Substitutions in a minibinder against an Activator of Hsp90 ATPase homologue domain

The target is the Activator of Hsp90 ATPase homologue 1/2-like C-terminal domain-containing protein from Demequina.

Target sequence: MDAVDVPDPALRGEVLNEPDGPVLRFERIVPAGPAAVWEAVTSRDGTAAWSFPLEFEPRAGGSVLFDSGEMGTISGTVVAWDPGALLEYEWGGPEGRWHVRFVIEPAGDSDGSVITFEHLSPDPHHPDYAAGWHWHLDRLEQYLAGDTPAQVPQDEHFEELQRLYSGAEG

Starting binder sequence: QTLIEKFKELAQAPTEEEMDRLMDEIREQHLREMREARARGEPPPIDPDFYFEFLVVAETLRLEALARAAQ

Modelled complex:
Amino acid sequence: MDAVDVPDPALRGEVLNEPDGPVLRFERIVPAGPAAVWEAVTSRDGTAAWSFPLEFEPRAGGSVLFDSGEMGTISGTVVAWDPGALLEYEWGGPEGRWHVRFVIEPAGDSDGSVITFEHLSPDPHHPDYAAGWHWHLDRLEQYLAGDTPAQVPQDEHFEELQRLYSGAEG
Amino acid sequence: QTLIEKFKELAQAPTEEEMDRLMDEIREQHLREMREARARGEPPPIDPDFYFEFLVVAETLRLEALARAAQ
Repeated sequence: MDAVDVPDPALRGEVLNEPDGPVLRFERIVPAGPAAVWEAVTSRDGTAAWSFPLEFEPRAGGSVLFDSGEMGTISGTVVAWDPGALLEYEWGGPEGRWHVRFVIEPAGDSDGSVITFEHLSPDPHHPDYAAGWHWHLDRLEQYLAGDTPAQVPQDEHFEELQRLYSGAEG
Repeated sequence: QTLIEKFKELAQAPTEEEMDRLMDEIREQHLREMREARARGEPPPIDPDFYFEFLVVAETLRLEALARAAQ
């Protein structure tokens, strides 16, 4: 039953029109402090658990590497590196479609964090961008909660996300 | 033609129009293949995690190739 539920609207990303172009933004509250979130989004083991295994040089101007296997290896650039607070990186250089930012803040008076994830200047193919990031941010939340990212019928849930972001909004 | 072959074509698309067309085709084929595999009780040809990874990689490789050609 839960495998086919429509995602909570508060978890849904939005495309916002900003002066420098459109921004795909998600906001998530997680039960892990900023240091744990930082580890999850910057370490090879952390990133591998919820998304792509990434190797970072830990500084602005450093590299970020992803070896996809069948499609090959890509290399991107770290734009911002502020441990526990701000991670920003990009692939494809100035014309790239994959420029992302994680802003991490303590969640008020709790031990948790607020994560603001942004995909900057997405192209008009954002239904798949949004569905993909929504899927992976759900897995990040499960990982940070101390769970193994759950195997809800994975194909059905992703298919629903693709429909959510492609069908109703025009 | 397999989804992997289409992602490799996406990585070499010469124009944004061709890239957009291929992205639409890939998404439609992916959805169809997931539904068909589920109807047969089989795993889909490409795991959803790999689908997003391949999209990221193909688009990035495409821009890298275009940048090299423009120099």

Every structure and binding outcome here comes from prediction rather than measurement.

The first variant puts leucine in place of the binder's Asp20, tyrosine in place of Phe52 and valine in place of Ala58. Phe52, on helix 3, nestles among target Phe52, Trp98, Tyr129, Gly132, Trp133 and His136, while Asp20 on helix 2 grazes target Arg97 and Ala58 on helix 3 grazes target Met71. With these substitutions, predicted contact with the target weakens, so the starting design remains the running best. The tyrosine shifts toward target Ala131, Trp135 and Phe158, leaving most of the old aromatic partners. Its hydroxyl may not fit the pocket, though the other substitutions could share the blame.

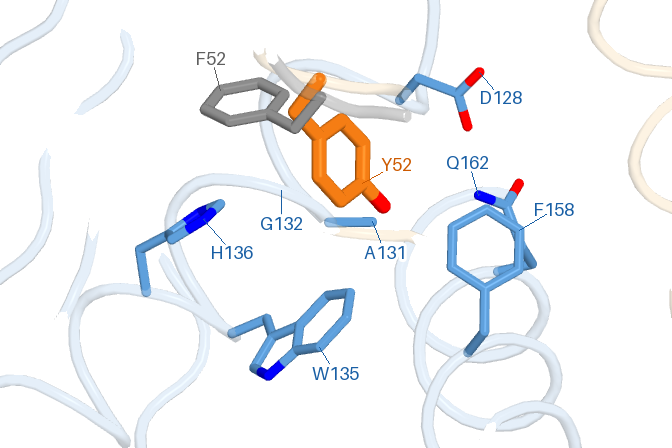
Tyrosine (orange) in place of binder Phe52 (gray), with target residues including Gly132, Trp135, His136 and Phe158 in blue. Here and below, any dashes link polar atoms that lie close in one sampled model; the description keeps to bonds found in a majority of the models.

Next come glycine in place of binder Met23, leucine in place of Phe52 and glycine in place of Glu59. Met23 brushes target Arg97 and Tyr129, Phe52 fills the aromatic pocket, and Glu59 hydrogen bonds to target Trp98 and Tyr129. The combination is predicted to strongly disfavor complex formation. No reliable bound arrangement emerges, so there are no contacts to inspect. Plausibly, leucine underfills the pocket while the glycines remove useful side chains and destabilize their helices.

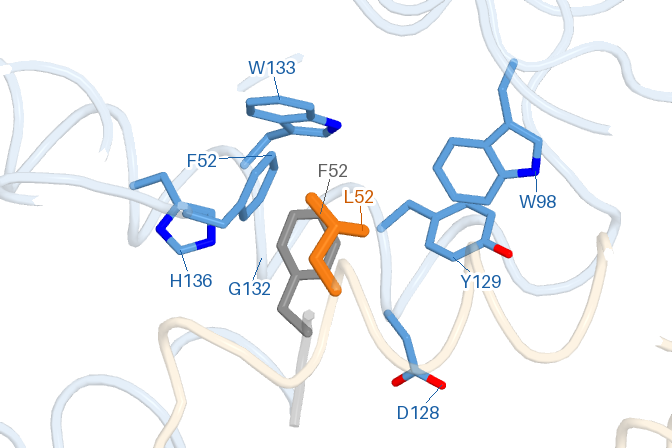
Leucine in place of binder Phe52, with target Phe52, Trp98, Tyr129 and Trp133.

Another variant alters binder helix 3, with tyrosine in place of Phe54, leucine in place of Ala58 and valine in place of Thr60. Phe54 rests on target Met71, which Ala58 skims, and Thr60 sits against target Ile74 and Trp91. Judged against the running best, the modelled hold on the target is looser. The new residues keep those partners and Val60 adds target Trp98, but binder Phe7 and Lys8 leave target Met71. Extra bulk near that methionine may displace helix 1.

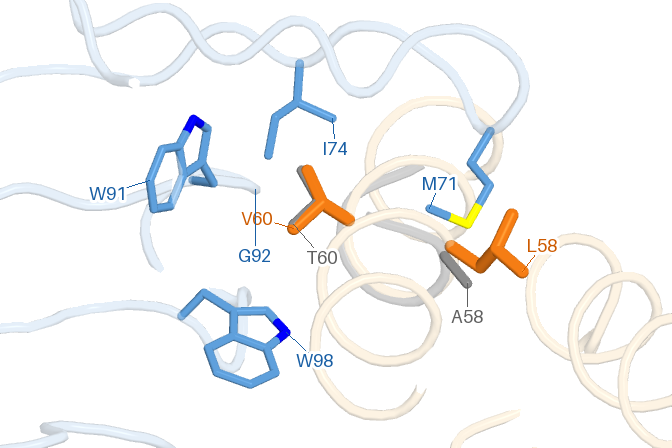
Valine in place of binder Thr60 and leucine in place of Ala58, with target Met71, Ile74, Trp91 and Trp98.

Now take methionine in place of binder Glu16, asparagine in place of Arg27 and histidine in place of Ala58. Arg27, on helix 2, lies against target Asp128, while the other two make marginal contact with target Arg97 and Met71, respectively. This variant is expected to lose a great deal of affinity. Its placement on the target is too uncertain to explain why, although removing a positive charge beside an aspartate could contribute.

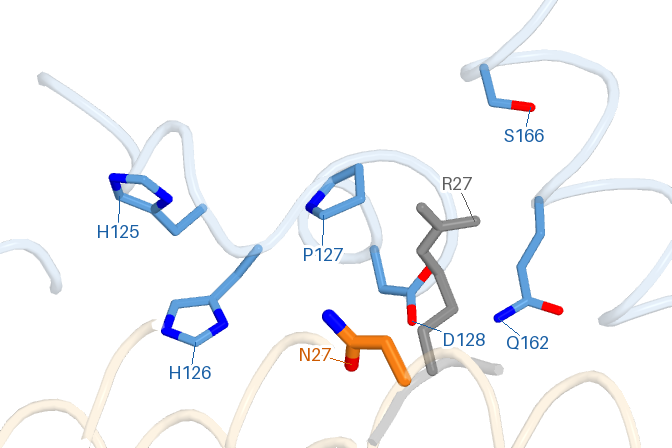
Asparagine in place of binder Arg27, with target Pro127, Asp128 and Gln162.

Leucine in place of Phe7 changes a binder helix 1 residue that leans on target Met71. Next to the running best, this variant is predicted to bind about equally well, and it is not carried forward. Leu7 still meets the methionine, and small contact gains and losses appear elsewhere. An aliphatic side chain seems to cover this spot as adequately as a ring.

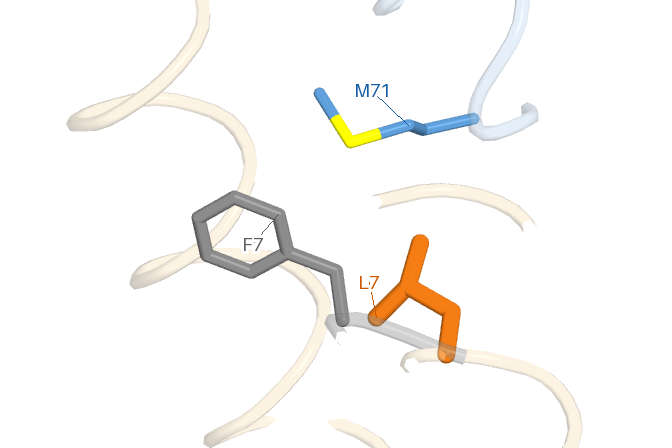
Leucine in place of binder Phe7, beside target Met71.

The following variant has lysine in place of binder Glu16, asparagine in place of Arg38 and glutamate in place of Asp49. Glu16 just reaches target Arg97, Arg38 forms salt bridges with target Glu156 and Glu159, and Asp49 pairs with target Arg139. When these are applied, modelled contact should weaken. Lys16 now faces a like charge in target Arg97, Asn38 trades the salt bridges for a hydrogen bond to target Glu156, and Glu49 loses the arginine pairing. Poorer charge matching is a reasonable explanation, despite a new bridge from binder Glu59 to target Arg97.

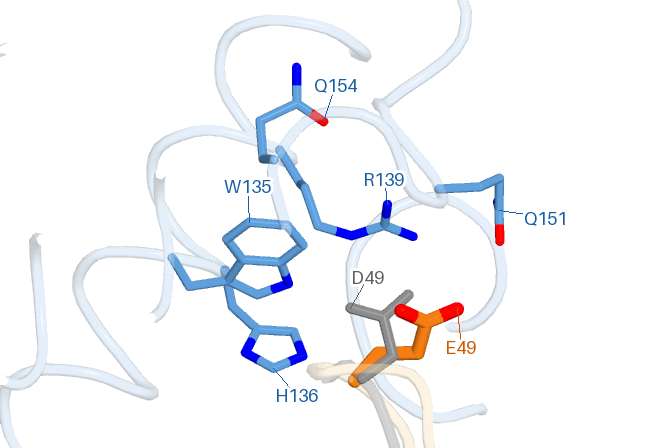
Glutamate in place of binder Asp49, with target Trp135, His136, Arg139 and Gln151.

Consider aspartate in place of binder Ile4, asparagine in place of Pro48 and glycine in place of Val57. Ile4 grazes target Glu70, Pro48 meets target Phe158, and Val57 tucks among target Phe66, Ser68, Met71 and Ile74. By the prediction, this set likely disfavors complex formation. Asn48 gains hydrogen bonding with target Gln154, but Asp4 brings a negative charge near the glutamate and Gly57 hardly reaches the valine's old partners. Repulsion and lost hydrophobic packing probably outweigh the gain.

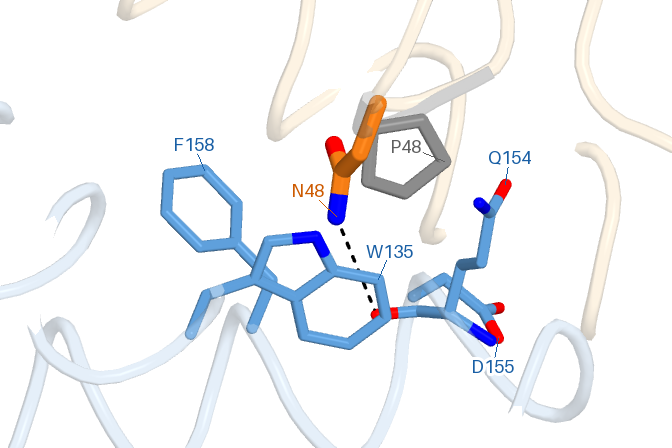
Asparagine in place of binder Pro48, with target Trp135, Gln154 and Phe158.

Threonine in place of binder Ala58 is tried alone, where the alanine only skims target Met71. Against the running best, the computed hold is looser. Thr58 makes fuller contact with the methionine, while binder Lys8 loses it. There may be little room for a larger residue, and threonine also suits a helix less well than alanine, but the contacts do not settle the cause.

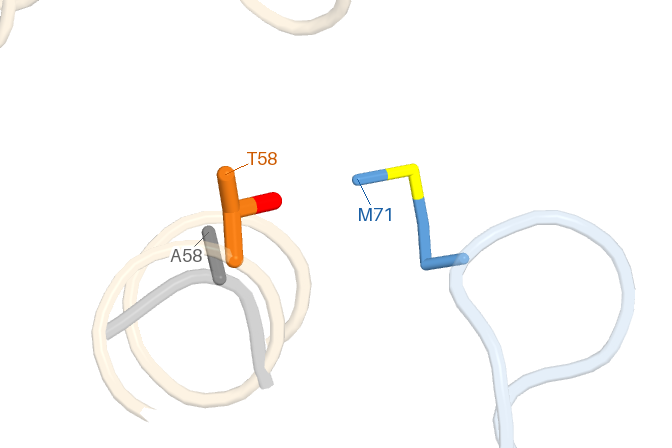
Threonine in place of binder Ala58, beside target Met71.

Next are threonine in place of Asp49, phenylalanine in place of Glu53 and glutamine in place of Leu61, all on binder helix 3. Asp49 bridges to target Arg139, Glu53 lies on target Phe52 and Phe66, and Leu61 touches target Met71 and Ile74. The variant is predicted to gain substantial affinity and becomes the running best. Thr49 settles against target Trp135 and His136, Phe53 covers target Ser51, Phe52 and Phe66, and Gln61 hydrogen bonds to the backbone of target Met71. Taking carboxylates away from aromatic surfaces may lower the cost of shedding water, though no single substitution can be credited.

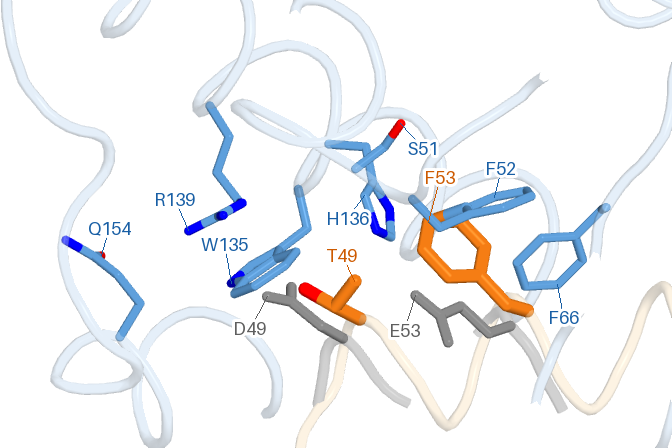
Phenylalanine in place of binder Glu53 and threonine in place of Asp49, with target Phe52, Phe66, Trp135 and His136.

On that new background, isoleucine in place of binder Thr60 changes a contact with target Ile74 and Trp91. Next to the running best, this variant is predicted to bind worse. Like the earlier valine, Ile60 adds target Trp98, but here binder Glu16, Met19 and Asp20 lose their interactions with target Arg97. Both replacements lack threonine's hydroxyl, so a small polar residue may seat the binder better.

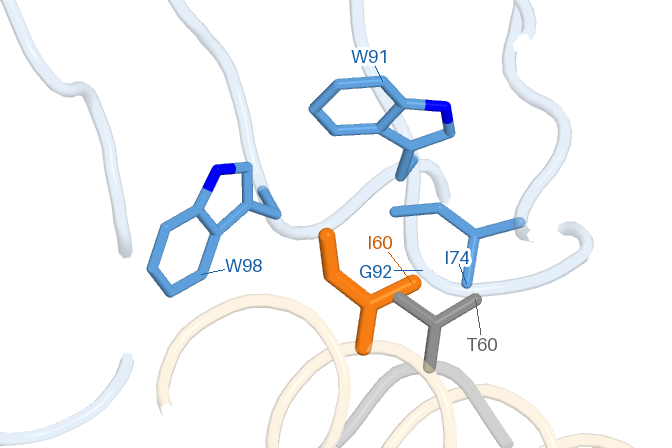
Isoleucine in place of binder Thr60, with target Ile74, Trp91 and Trp98.

Glutamine in place of Glu64 neutralizes a binder helix 3 residue with no consistent target partner. With this substitution, predicted contact weakens sharply. Gln64 gains a hydrogen bond to the backbone of target Ser75, while binder Met19, Met23 and Arg27 lose contact with target Arg97, Tyr129 and Gln162, respectively. Helix 2 may be shifting, but the contacts do not explain why so modest a change costs so much.

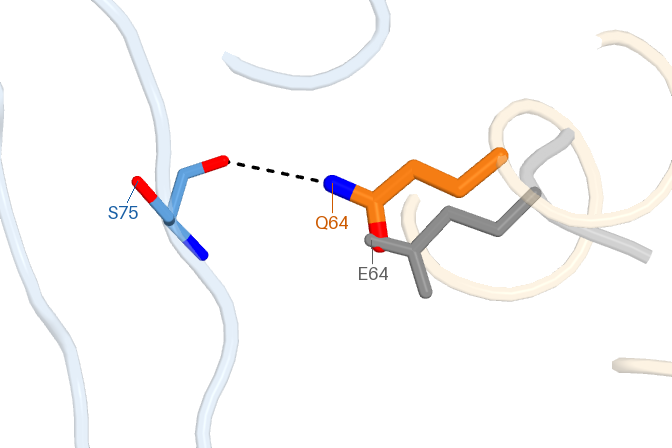
Glutamine in place of binder Glu64, beside target Ser75.

Leucine in place of Met34 alters binder helix 2 where it meets target Phe158 and Glu159. The substitution is predicted to favor complex formation, and it joins the running best. Leu34 sits against target Asp155 and Glu159, with no contact changes apparent elsewhere. Leucine is less flexible than methionine and a good helix former, so it may pay less to settle into position.

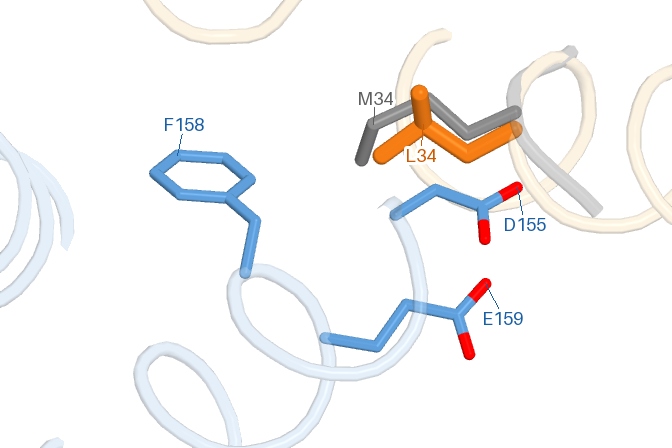
Leucine in place of binder Met34, with target Asp155, Phe158 and Glu159.

Another variant uses tyrosine in place of both binder Arg38 and Phe52, plus serine in place of Ala58. Arg38 pairs with target Glu156 and Glu159, Phe52 occupies the aromatic pocket, and Ala58 brushes target Met71. Judged against the running best, the modelled hold is far looser. Tyr38 hydrogen bonds to the backbone of target Pro153 but cannot replace the salt bridges, and Ser58 remains peripheral. Tyr52 again leaves target Phe52, Trp98 and Trp133, which suggests that poor pocket fit adds to the lost charge pairing.

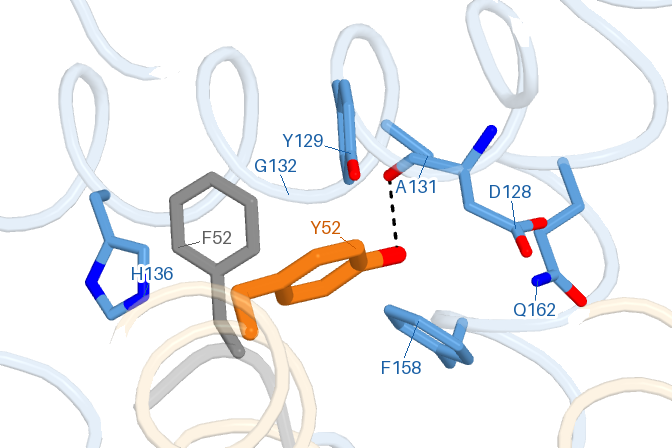
Tyrosine in place of binder Phe52, with target Asp128, Tyr129 and Gly132.

Glutamine in place of binder Phe53 changes the residue covering target Ser51, Phe52 and Phe66. This variant is expected to keep roughly the affinity of the running best, which retains Phe53. Gln53 still lies on both target phenylalanines. The ring therefore looks dispensable, and if this position contributes to the earlier gain, losing glutamate's charge is the likelier reason.

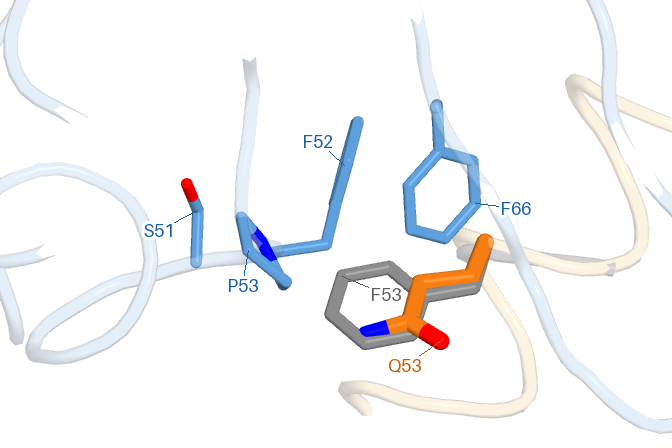
Glutamine in place of binder Phe53, with target Ser51, Phe52, Pro53 and Phe66.

Now come alanine in place of binder Asp20, methionine in place of Leu34 and histidine in place of Phe52. In the running best, Asp20 bridges to target Arg97 and hydrogen bonds to target His126, Leu34 meets target Asp155 and Glu159, and Phe52 sits in its pocket. By comparison, the variant is predicted to bind far worse. His52 stays in the pocket and hydrogen bonds to target His136, but loses target Phe52, while Ala20 has no lasting contact. A more polar ring, the lost aspartate interactions and reversal of the helpful leucine may all contribute.

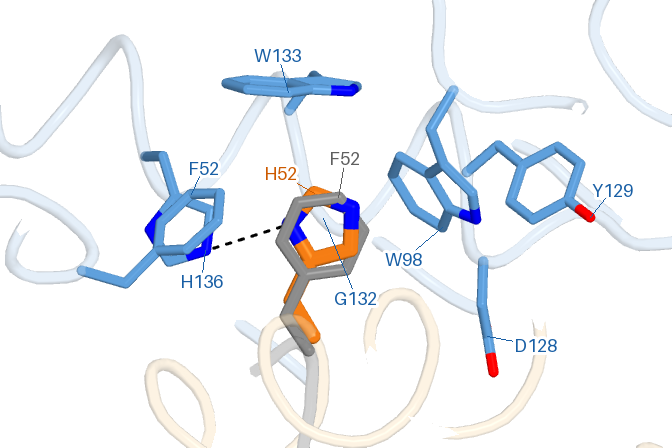
Histidine in place of binder Phe52, with target Phe52, Trp98, Trp133 and His136.

A further variant has alanine in place of binder Arg35, serine in place of Pro48 and tyrosine in place of Phe54. Arg35 grazes target Glu159, Pro48 fits against target Trp135, Pro153 and Phe158, and Phe54 touches target Ser68 and Met71. When these are applied, computed contact should weaken greatly. Ser48 loses target Pro153, Tyr54 loses target Ser68, and binder Asp20 parts from target Arg97 and His126. Added hydroxyls may suit these largely nonpolar surfaces poorly, although the effects cannot be separated.

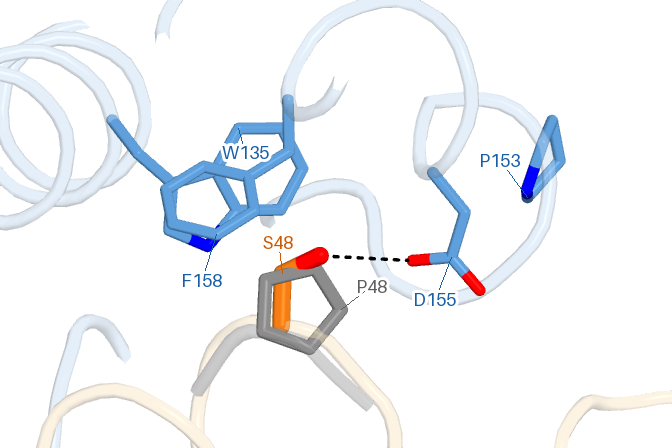
Serine in place of binder Pro48, with target Trp135, Pro153 and Phe158.

The best design overall carries threonine in place of Asp49, phenylalanine in place of Glu53, glutamine in place of Leu61 and leucine in place of Met34. It is predicted to bind far better than the start, with a confidently modelled interface.

Final binder sequence: QTLIEKFKELAQAPTEEEMDRLMDEIREQHLRELREARARGEPPPIDPTFYFFFLVVAETQRLEALARAAQ

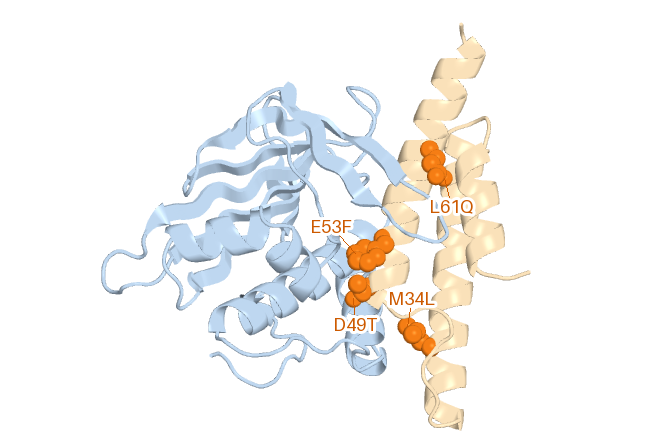
The whole final complex, with the target pale blue, the binder pale orange and side chains that differ from the start as orange spheres.

The predictions favor a binder whose helix 3 lays mostly uncharged side chains across the target's aromatic surface. At its center is phenylalanine at binder position 52, against target Phe52, Trp98, Gly132, Trp133 and His136. Around it, the favored binder has proline at 48, valines at 56 and 57, alanine at 58, threonine at 60, and Glu59 hydrogen bonding to target Trp98 and Tyr129. Neutral residues at binder positions 49 and 53 and a hydrogen bonding glutamine at 61 are favored as a group, with either phenylalanine or glutamine serving at 53. Target Met71 is covered by binder Phe54 and by phenylalanine or leucine at 7. On binder helix 2, the predictions favor leucine at 34 and matched charges, with Asp20 facing target Arg97 and Arg38 facing target Glu156 and Glu159.

The clearest binder substitutions to avoid are threonine at 58, isoleucine at 60 and glutamine at 64, since each alone lowers predicted binding even while adding a local contact. On the less direct evidence of combined substitutions, the predictions also disfavor tyrosine, histidine or leucine at 52, polar residues at 48, tyrosine at 54, glycine in the contacting helices, and like charges facing the target's charged residues.